The target is a Tr-type G domain-containing protein from Helotiales.

Target sequence: MAPLEKTLSILGPAGAGKDTALGFLLFKLGGIDLFTAQRFERDGIKLYSDAVKDLQSRGLQLSFYTPNYHLVVSSGSSKVDCVILVIPTDSANVDFEKELVEAAGFSKSIIVLINKMDTVGWSEEVFRASVKSLGPATEGIFVIPFCALKGDNVLELSSKSLWYKNATLLEALETELSSS

Starting minibinder sequence: MNELLKEFARINGELVANPGDPSLQMMLKYSFERGMEVNGKEVTDENFEAYMEKYRELVEILEQ

Predicted structure:
């Protein structure tokens, strides 16, 4: 009955939106209780990224749930059961292939989120170009168009990306963690 | 009520209203248990029921 504990790292270049994505997942997937949400209101915390920083500053464990797993977020350099790699659409200087190679050092299970799809109007062409820029190592890897602020393609497929017909993030996590 | 709290209540209100998905109900229960631990409070049936009543109140506010 209790979910199995697994470890997760969220990686990606500076400015990719990693803290916003993590905060969104904590809020959407059972990682925040009601009293903590009320405290954020009292403390004037209004951004997902600031909620993450607040929890970290208090030394609190960052974790959230999928139906079968309790995912504990690691901030260290240790290997983990799964990596979420956050790649932004709006950075021309990011070496996507290098980011993927570095993520592979932390886990054989990698899910890629192509973040900030809203800033490119949810363009399928920009998404496909991002996938190509990641290189051939994307074979067998879930790559999901994403907007951390809105959580598109997390629990259900987004109407903004009708061209995307693959797994939601929740489904991808369940699949990757079942093989680890 | 700021946007984070409204979003929290909206998401978790759907879980309360959808009792046919036991995995979603379990996520809410685990979130409660973690919240008690973080705040140094006991996990008891009384605390859980009070917690669930607060959730229901927030959902009702949003549905207005």
């Amino acid at each position: 009955m209790a979910p199995l504990e697994k470890t997760l790292s969220i990686l990606g270049p500076a400015g990719a939106g990693k803290d916003t994505a993590l905060g969104f997942l904590l809020f959407k997937l059972g990682g925040i209780d009601l009293f903590t949400a009320q405290r954020f209101e009292r403390d004037g915390i209004k951004l997902y990224s600031d909620a993450v920083k607040d929890l970290q500053s208090r030394g609190l464990q960052l974790s959230f749930y999928t139906p079968n797993y309790h995912l504990v977020v690691s901030s260290g350099s240790s290997k983990v059961d799964c990596v979420i790699l956050v790649i932004p659409t709006d950075s021309a200087n990011v070496d996507f292939e290098k980011e993927l190679v570095e993520a592979a050092g932390f886990s054989k299970s990698i899910i890629v989120l192509i973040n900030k799809m809203d800033t490119v109007g949810w363009s399928e062409e920009v998404f496909r170009a991002s996938v190509k820029s990641l290189g051939p190592a994307t074979e067998g890897i879930f790559v999901i168009p994403f907007c951390a602020l809105k959580g598109d393609n997390v629990l259900e497929l987004s109407s903004k990306s009708l061209w995307y017909k693959n797994a939601t993030l929740l489904e991808a996590l369940e699949t990757e963690l079942s093989s680890s | 009520m700021n946007e984070l709290l409204k979003e929290f209540a909206r998401i978790n209100g759907e879980l309360v209203a959808n009792p046919g998905d036991p995995s979603l109900q379990m996520m809410l229960k685990y979130s409660f248990e973690r919240g008690m631990e973080v705040n140094g409070k006991e996990v008891t049936d009384e605390n859980f029921e009070a917690y669930m009543e607060k959730y229901r109140e927030l959902v009702e506010i949003l549905e207005q």

All structures and changes in binding described here came from prediction, and none from measurement.

The first design carried M1->G and scored about level with the start, which remained the incumbent. Binder M1, in the opening loop, had used its backbone to hydrogen-bond to target E41. Glycine only brushed target E41 and K46, and binder N2 lost its hydrogen bond to the backbone of target I45. These bonds at the chain's tip apparently counted for little.

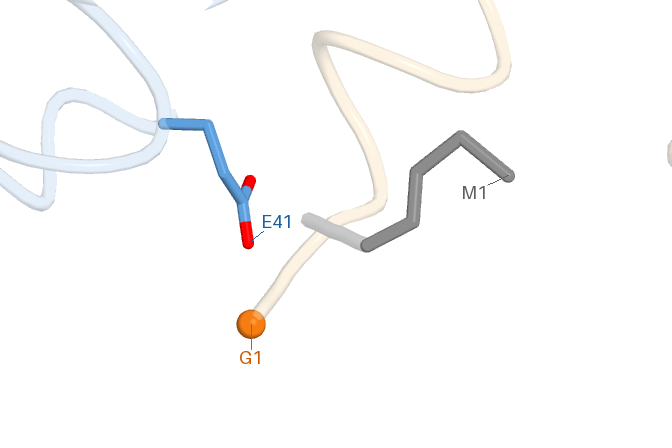
M1->G is shown near target E41 with the old binder overlaid on the new pose; close-ups use gray for the old side chain, orange for the new and blue for target residues. In every panel, a dashed line is a polar contact in that particular model; a bond that most other predictions lack is treated as absent in the text.

E14->D + L15->Y came out ahead in the prediction and became the incumbent. Neither position in the binder's first helix had kept a steady contact before. Now Y15 hydrogen-bonded to the backbone of target K28, while D14 just grazed that residue. Tyrosine offers reach and a hydroxyl that leucine lacks, a plausible source of the gain, although the two mutations were never separated.

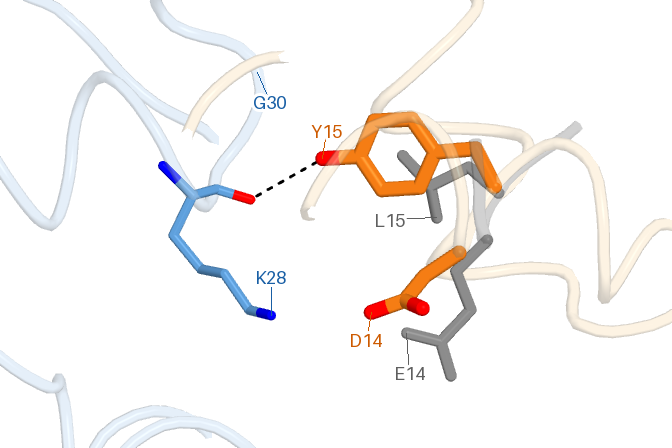
E14->D + L15->Y appears with target K28 and G30.

With S31->R + Y51->F, the design scored far below the incumbent and could not be placed reliably on the target. Binder S31 had hydrogen-bonded to the backbone of target I32, and binder Y51 to that of target L34, while also resting against L34 and F35. Arginine may have crowded the serine's site, and phenylalanine lacks tyrosine's hydroxyl, so either mutation could have contributed.

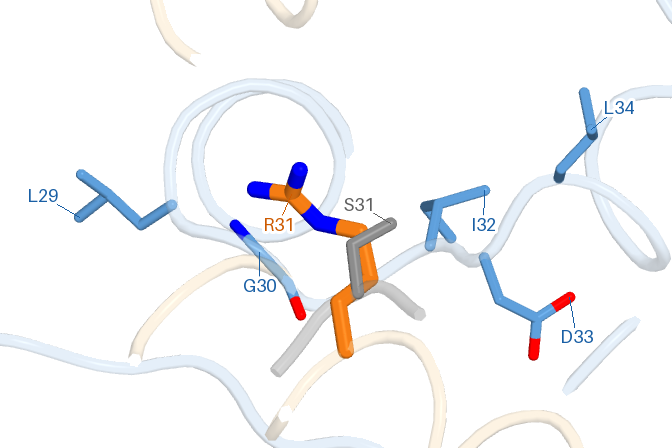
S31->R is drawn among target L29, G30, I32, D33 and L34.

N39->V, in the second helix, scored far above the incumbent and was carried forward. Asparagine had only skimmed target D33 and F35, whereas valine packed against F35. Binder M27 also gained a contact with target G30. An aromatic ring offers little to a polar amide, which is costly to remove from water, so a compact nonpolar side chain probably made a better cover for target F35.

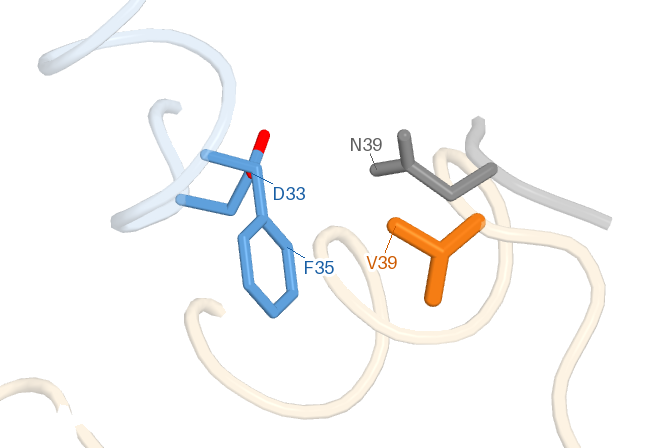
Target D33 and F35 are shown beside N39->V.

The pair F8->V + Y30->V fell far behind in the prediction. Binder F8 had spread across target F27, I32, D33, L34 and A37, and valine kept all but D33. At binder position 30, valine retained target Y65 but lost P3. Binder L4 and I11 also lost some packing. The small side chains probably filled less of the space left by the rings, and new hydrogen bonds at the binder's N-terminus did not compensate.

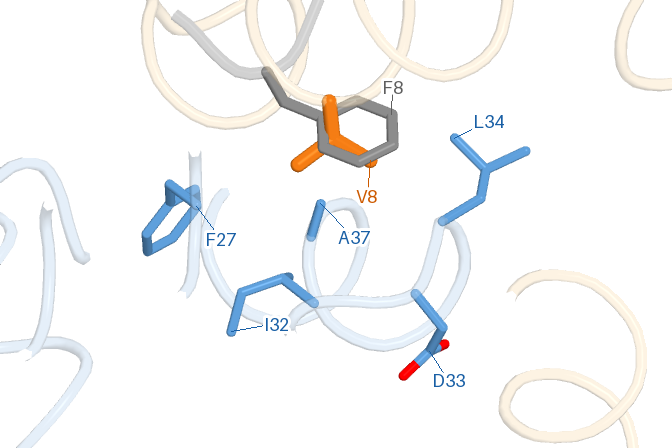
F8->V is shown with target F27, I32, D33, L34 and A37.

L5->M + M36->H scored far below the incumbent, and no trustworthy arrangement of the complex emerged. Binder L5 had lain against target A37, Q38 and E41, while binder M36 had made only glancing contact with target F35. A more flexible chain at position 5 or a more polar one at 36 might have been responsible, but there were no dependable new contacts to judge from.

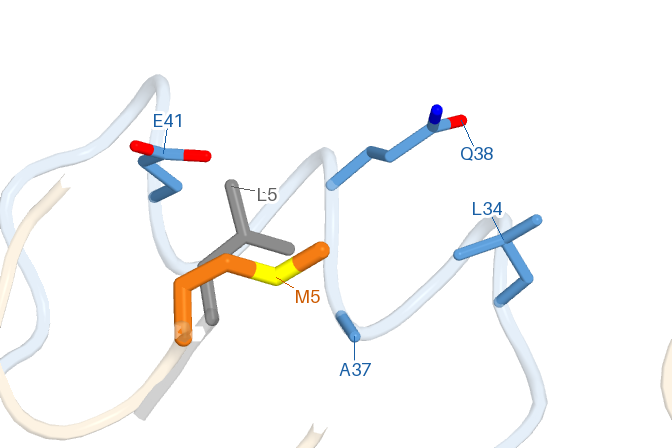
L5->M appears alongside target L34, A37, Q38 and E41.

The design with R34->Q + Y51->V came out far behind, with its placement on the target uncertain. Binder R34 had hydrogen-bonded to target S63 and to the backbones of target G31 and Q61. Glutamine is shorter and has fewer hydrogen-bond donors, and valine has neither the ring nor the hydroxyl that binder Y51 had presented to target L34 and F35. The loss could not be divided between the mutations.

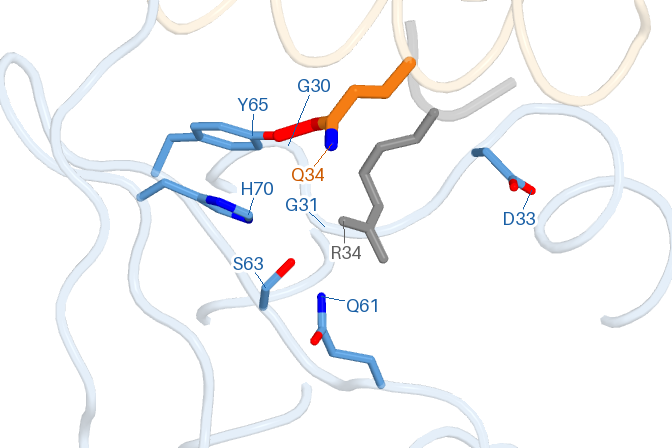
R34->Q is drawn with nearby target residues, including G31, Q61 and S63.

On its own, E3->P put the design far behind in the prediction. Binder E3 had scarcely reached target K46, whereas proline packed against it, and binder N2, R34 and K54 gained contacts too. The contacts therefore did not explain the result. Proline restricts the backbone and might have altered the start of the first helix, or the lost negative charge might have mattered near the target lysine.

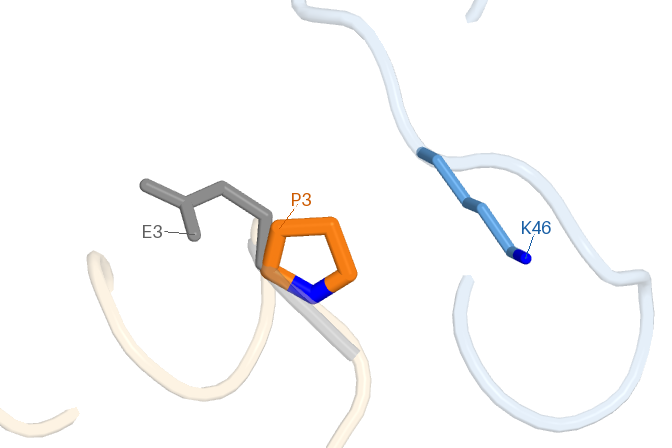
E3->P is shown next to target K46.

L5->K scored far below the incumbent. Leucine had fitted against A37, Q38 and E41 on a target helix, but lysine held no steady contact, even with the oppositely charged E41. The site seemed to call for nonpolar packing. Glutamine and glutamate have hydrocarbon stems beneath their polar tips, so a patch containing them can still suit leucine.

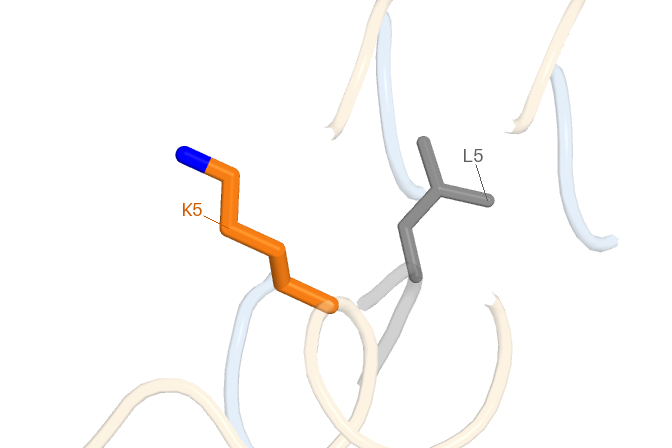
L5->K is shown with the old binder overlaid on the new pose and no target residue near enough to draw.

Combining N2->E + S31->R left the design far behind the incumbent. Binder N2 had packed against target E41, which the like-charged glutamate hardly touched. Binder R31 kept the bond to the backbone of target I32, added one to that of F27 and leaned on G30. Meanwhile binder M27 lost target G30, binder R34 lost its bond to target Q61, and binder L4 lost target F40. Charge repulsion, displaced neighbours or both may have outweighed the additions.

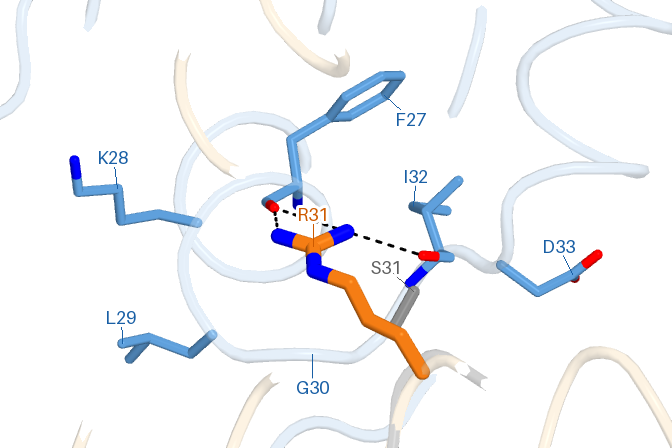
S31->R appears with target residues including F27, G30 and I32.

The single mutation S31->H came out far behind in the prediction. Histidine settled against target G30 and gave up serine's hydrogen bond to the backbone of target I32. As in the previous design, binder M27 lost target G30 and binder R34 lost its bond to target Q61. Taken with both arginine designs, this suggested that position 31 needed a small side chain to approach the target loop without disturbing its neighbours.

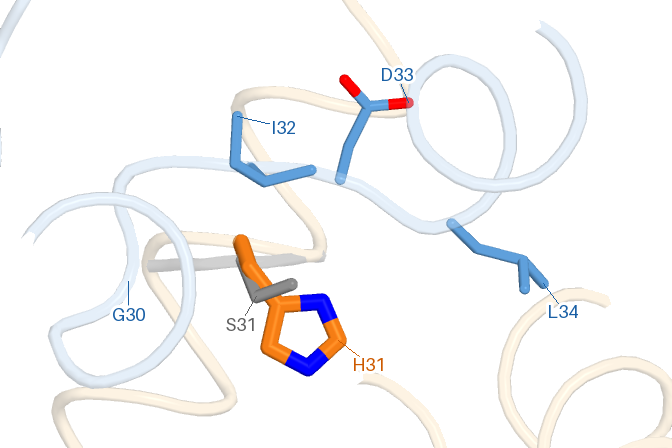
Target G30, I32, D33 and L34 are drawn around S31->H.

When L5->V was tried, it scored far below the incumbent. Valine kept target E41 but no longer packed against A37 or Q38, and a new salt bridge between binder D14 and target K28 did not make up the difference. Nonpolar character alone seemed insufficient. With the lysine and methionine designs also behind, leucine's particular length and branching appeared to suit this site.

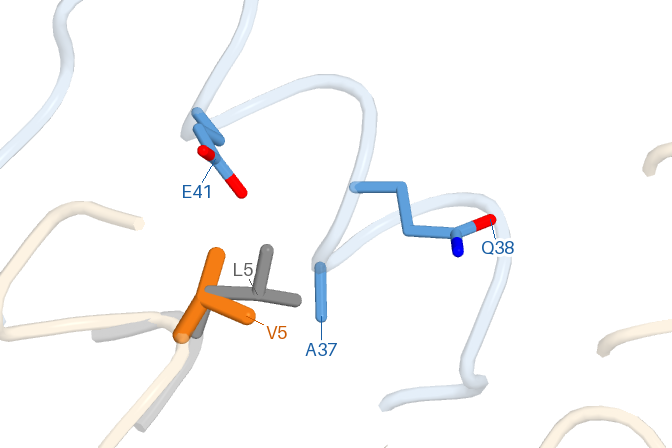
L5->V is shown facing target A37, Q38 and E41.

Y30->F + Y51->M fell far behind, and the prediction gave no dependable binding geometry. Binder Y30 had rested on target P3 and Y65, and binder Y51 on target L34 and F35. Both mutations removed a hydroxyl, and methionine could not reproduce tyrosine's bond to the L34 backbone. Every design that replaced Y51 lacked a reliable placement, which pointed to its importance, though each carried another mutation.

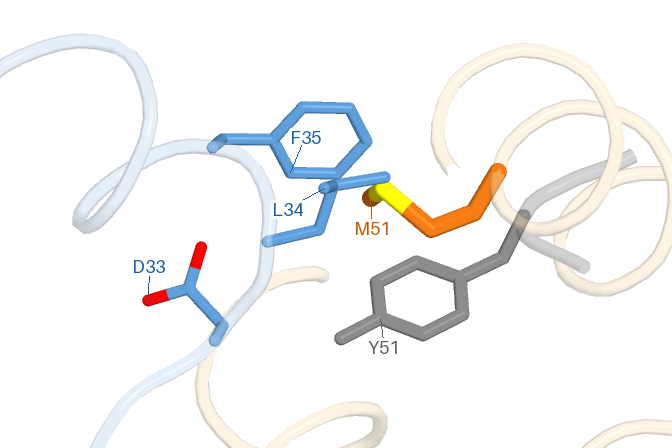
Y51->M is shown near target D33, L34 and F35, with the variant overlaid on the earlier design's pose.

The design bearing Y30->M + R34->A scored far below the incumbent. Methionine held on to target Y65 but lost P3. Alanine merely brushed target D33, giving up arginine's hydrogen bonds to target G31, Q61 and S63. Losing that polar network was a likely cost, although the missing ring at binder position 30 could have mattered as well.

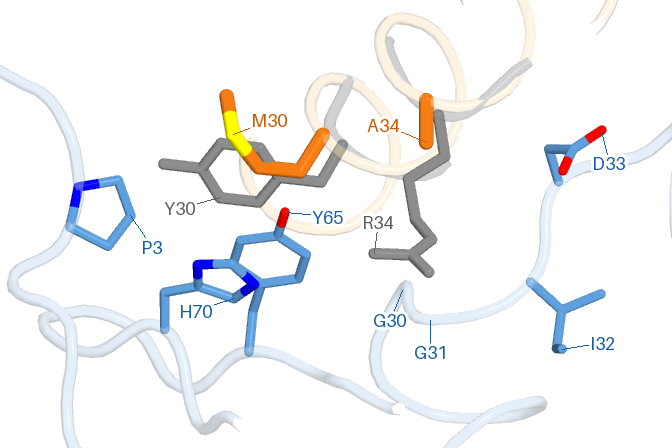
Y30->M + R34->A appears with target residues including P3, G31, D33 and Y65.

M27->K + K54->Y came out far behind in the prediction. Binder M27 had packed against target L29, G30 and Y65, while lysine only skimmed the first two. Binder Y15 also lost its bond to target K28, and binder M26 lost target P67. Tyrosine at binder position 54 added target L34 to the existing F35 contact. A charge in the largely nonpolar site at 27 was thus the likelier problem, though it was not tested alone.

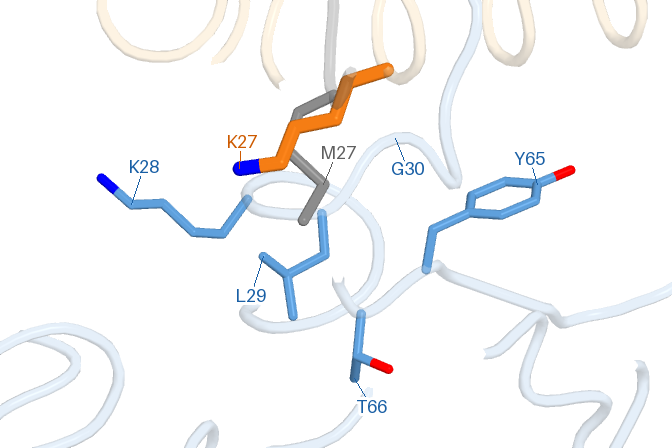
M27->K is drawn with target K28, L29, G30, Y65 and T66.

With E7->H + Y15->D, the design scored far below the incumbent and had no convincing position on the target. Binder E7 had only grazed target Y48, whereas binder Y15 had hydrogen-bonded to the backbone of target K28. Aspartate is much shorter than tyrosine and normally cannot donate a side-chain hydrogen bond, so it probably could not fill that role. An effect of the histidine remained possible.

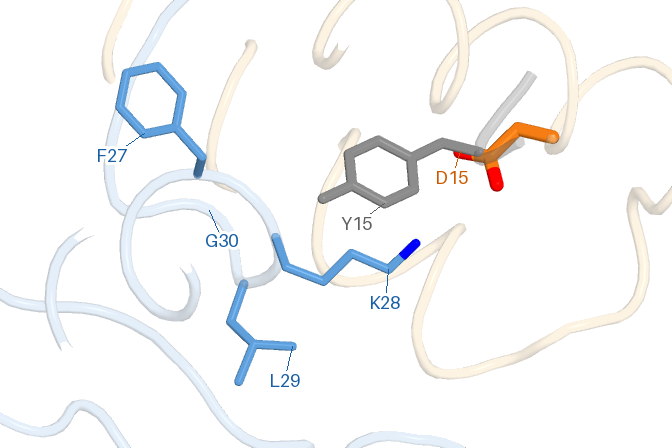
Y15->D is shown beside target F27, K28, L29 and G30.

S23->I + Y55->I came out ahead and took over as the incumbent. Binder S23 had made slight contact with target P67, and isoleucine packed against both P67 and L170. At binder position 55, a marginal contact with target L34 disappeared. The binder's N-terminus gained hydrogen bonds, while its M27, R34 and K54 lost some contact. Better cover of the nonpolar P67 and L170 patch was a reasonable explanation, but neither mutation was isolated.

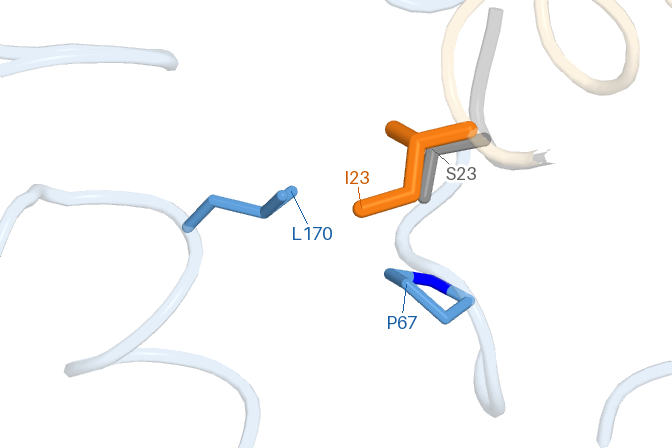
Target P67 and L170 are shown with S23->I.

L24->H scored about the same as the incumbent and was not kept. Leucine had lightly touched target L155, and histidine made no lasting contact. Binder Y15 and I23 picked up packing against target L155, while binder M27 lost target Y65 and binder Y30 lost target G30. Position 24 appeared to lie at a tolerant edge of the interface.

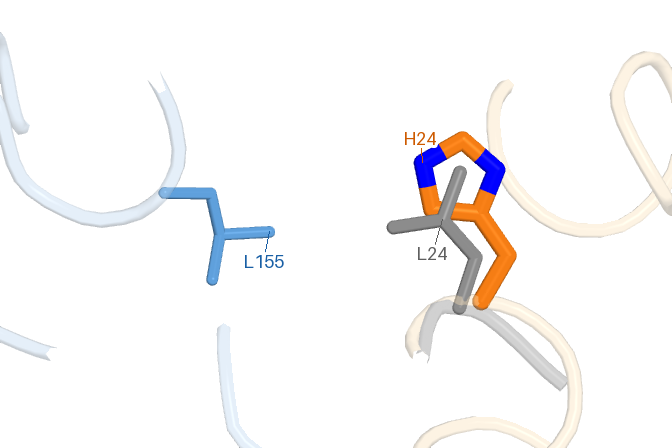
L24->H is drawn near target L155.

The best design overall carried E14->D + L15->Y + S23->I + N39->V + Y55->I. It scored far above the start, and its interface was predicted with confidence.

Final minibinder sequence: MNELLKEFARINGDYVANPGDPILQMMLKYSFERGMEVVGKEVTDENFEAYMEKIRELVEILEQ

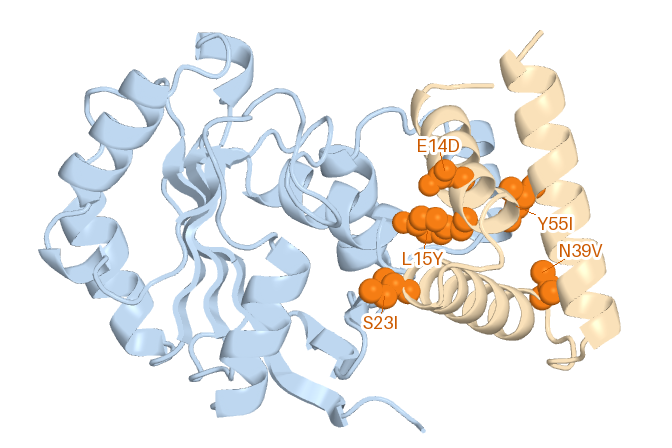
The whole final complex is shown with the target in pale blue, the binder in pale orange and the side chains that differ from the start as orange spheres.

Against this target, the predictions favored closely fitted nonpolar packing supported by hydrogen bonds to the target's backbone. On the binder's first helix, that meant leucine at 5 against target A37, Q38 and E41, a phenylalanine ring at 8 spanning target F27 to L34 and A37, and tyrosine at 15 reaching the backbone of target K28. Binder L4 and I11 added packing around target F27, but were never varied.

On the second helix, the favored design placed isoleucine at 23 against target P67 and L170, methionine at 27 against target L29 and Y65, and tyrosine at 30 against target P3 and Y65. It kept a small serine at 31 for the backbone of target I32, and a long arginine at 34 for target S63 and the loop around G31. Valine at 39, against target F35, gave the clearest gain from a single mutation. On the third helix, Y51 supplied both packing and a hydrogen bond at target L34.

The predictions went against shortening or charging binder position 5, enlarging 31 and putting proline at 3. On the less certain evidence of paired mutations, they also went against charges at 15 or 27 and the replacement of F8, Y30, R34 or Y51. Added contacts did not ensure stronger predicted binding. The designs that came out ahead preserved these central residues and placed nonpolar or aromatic side chains at underused positions around them.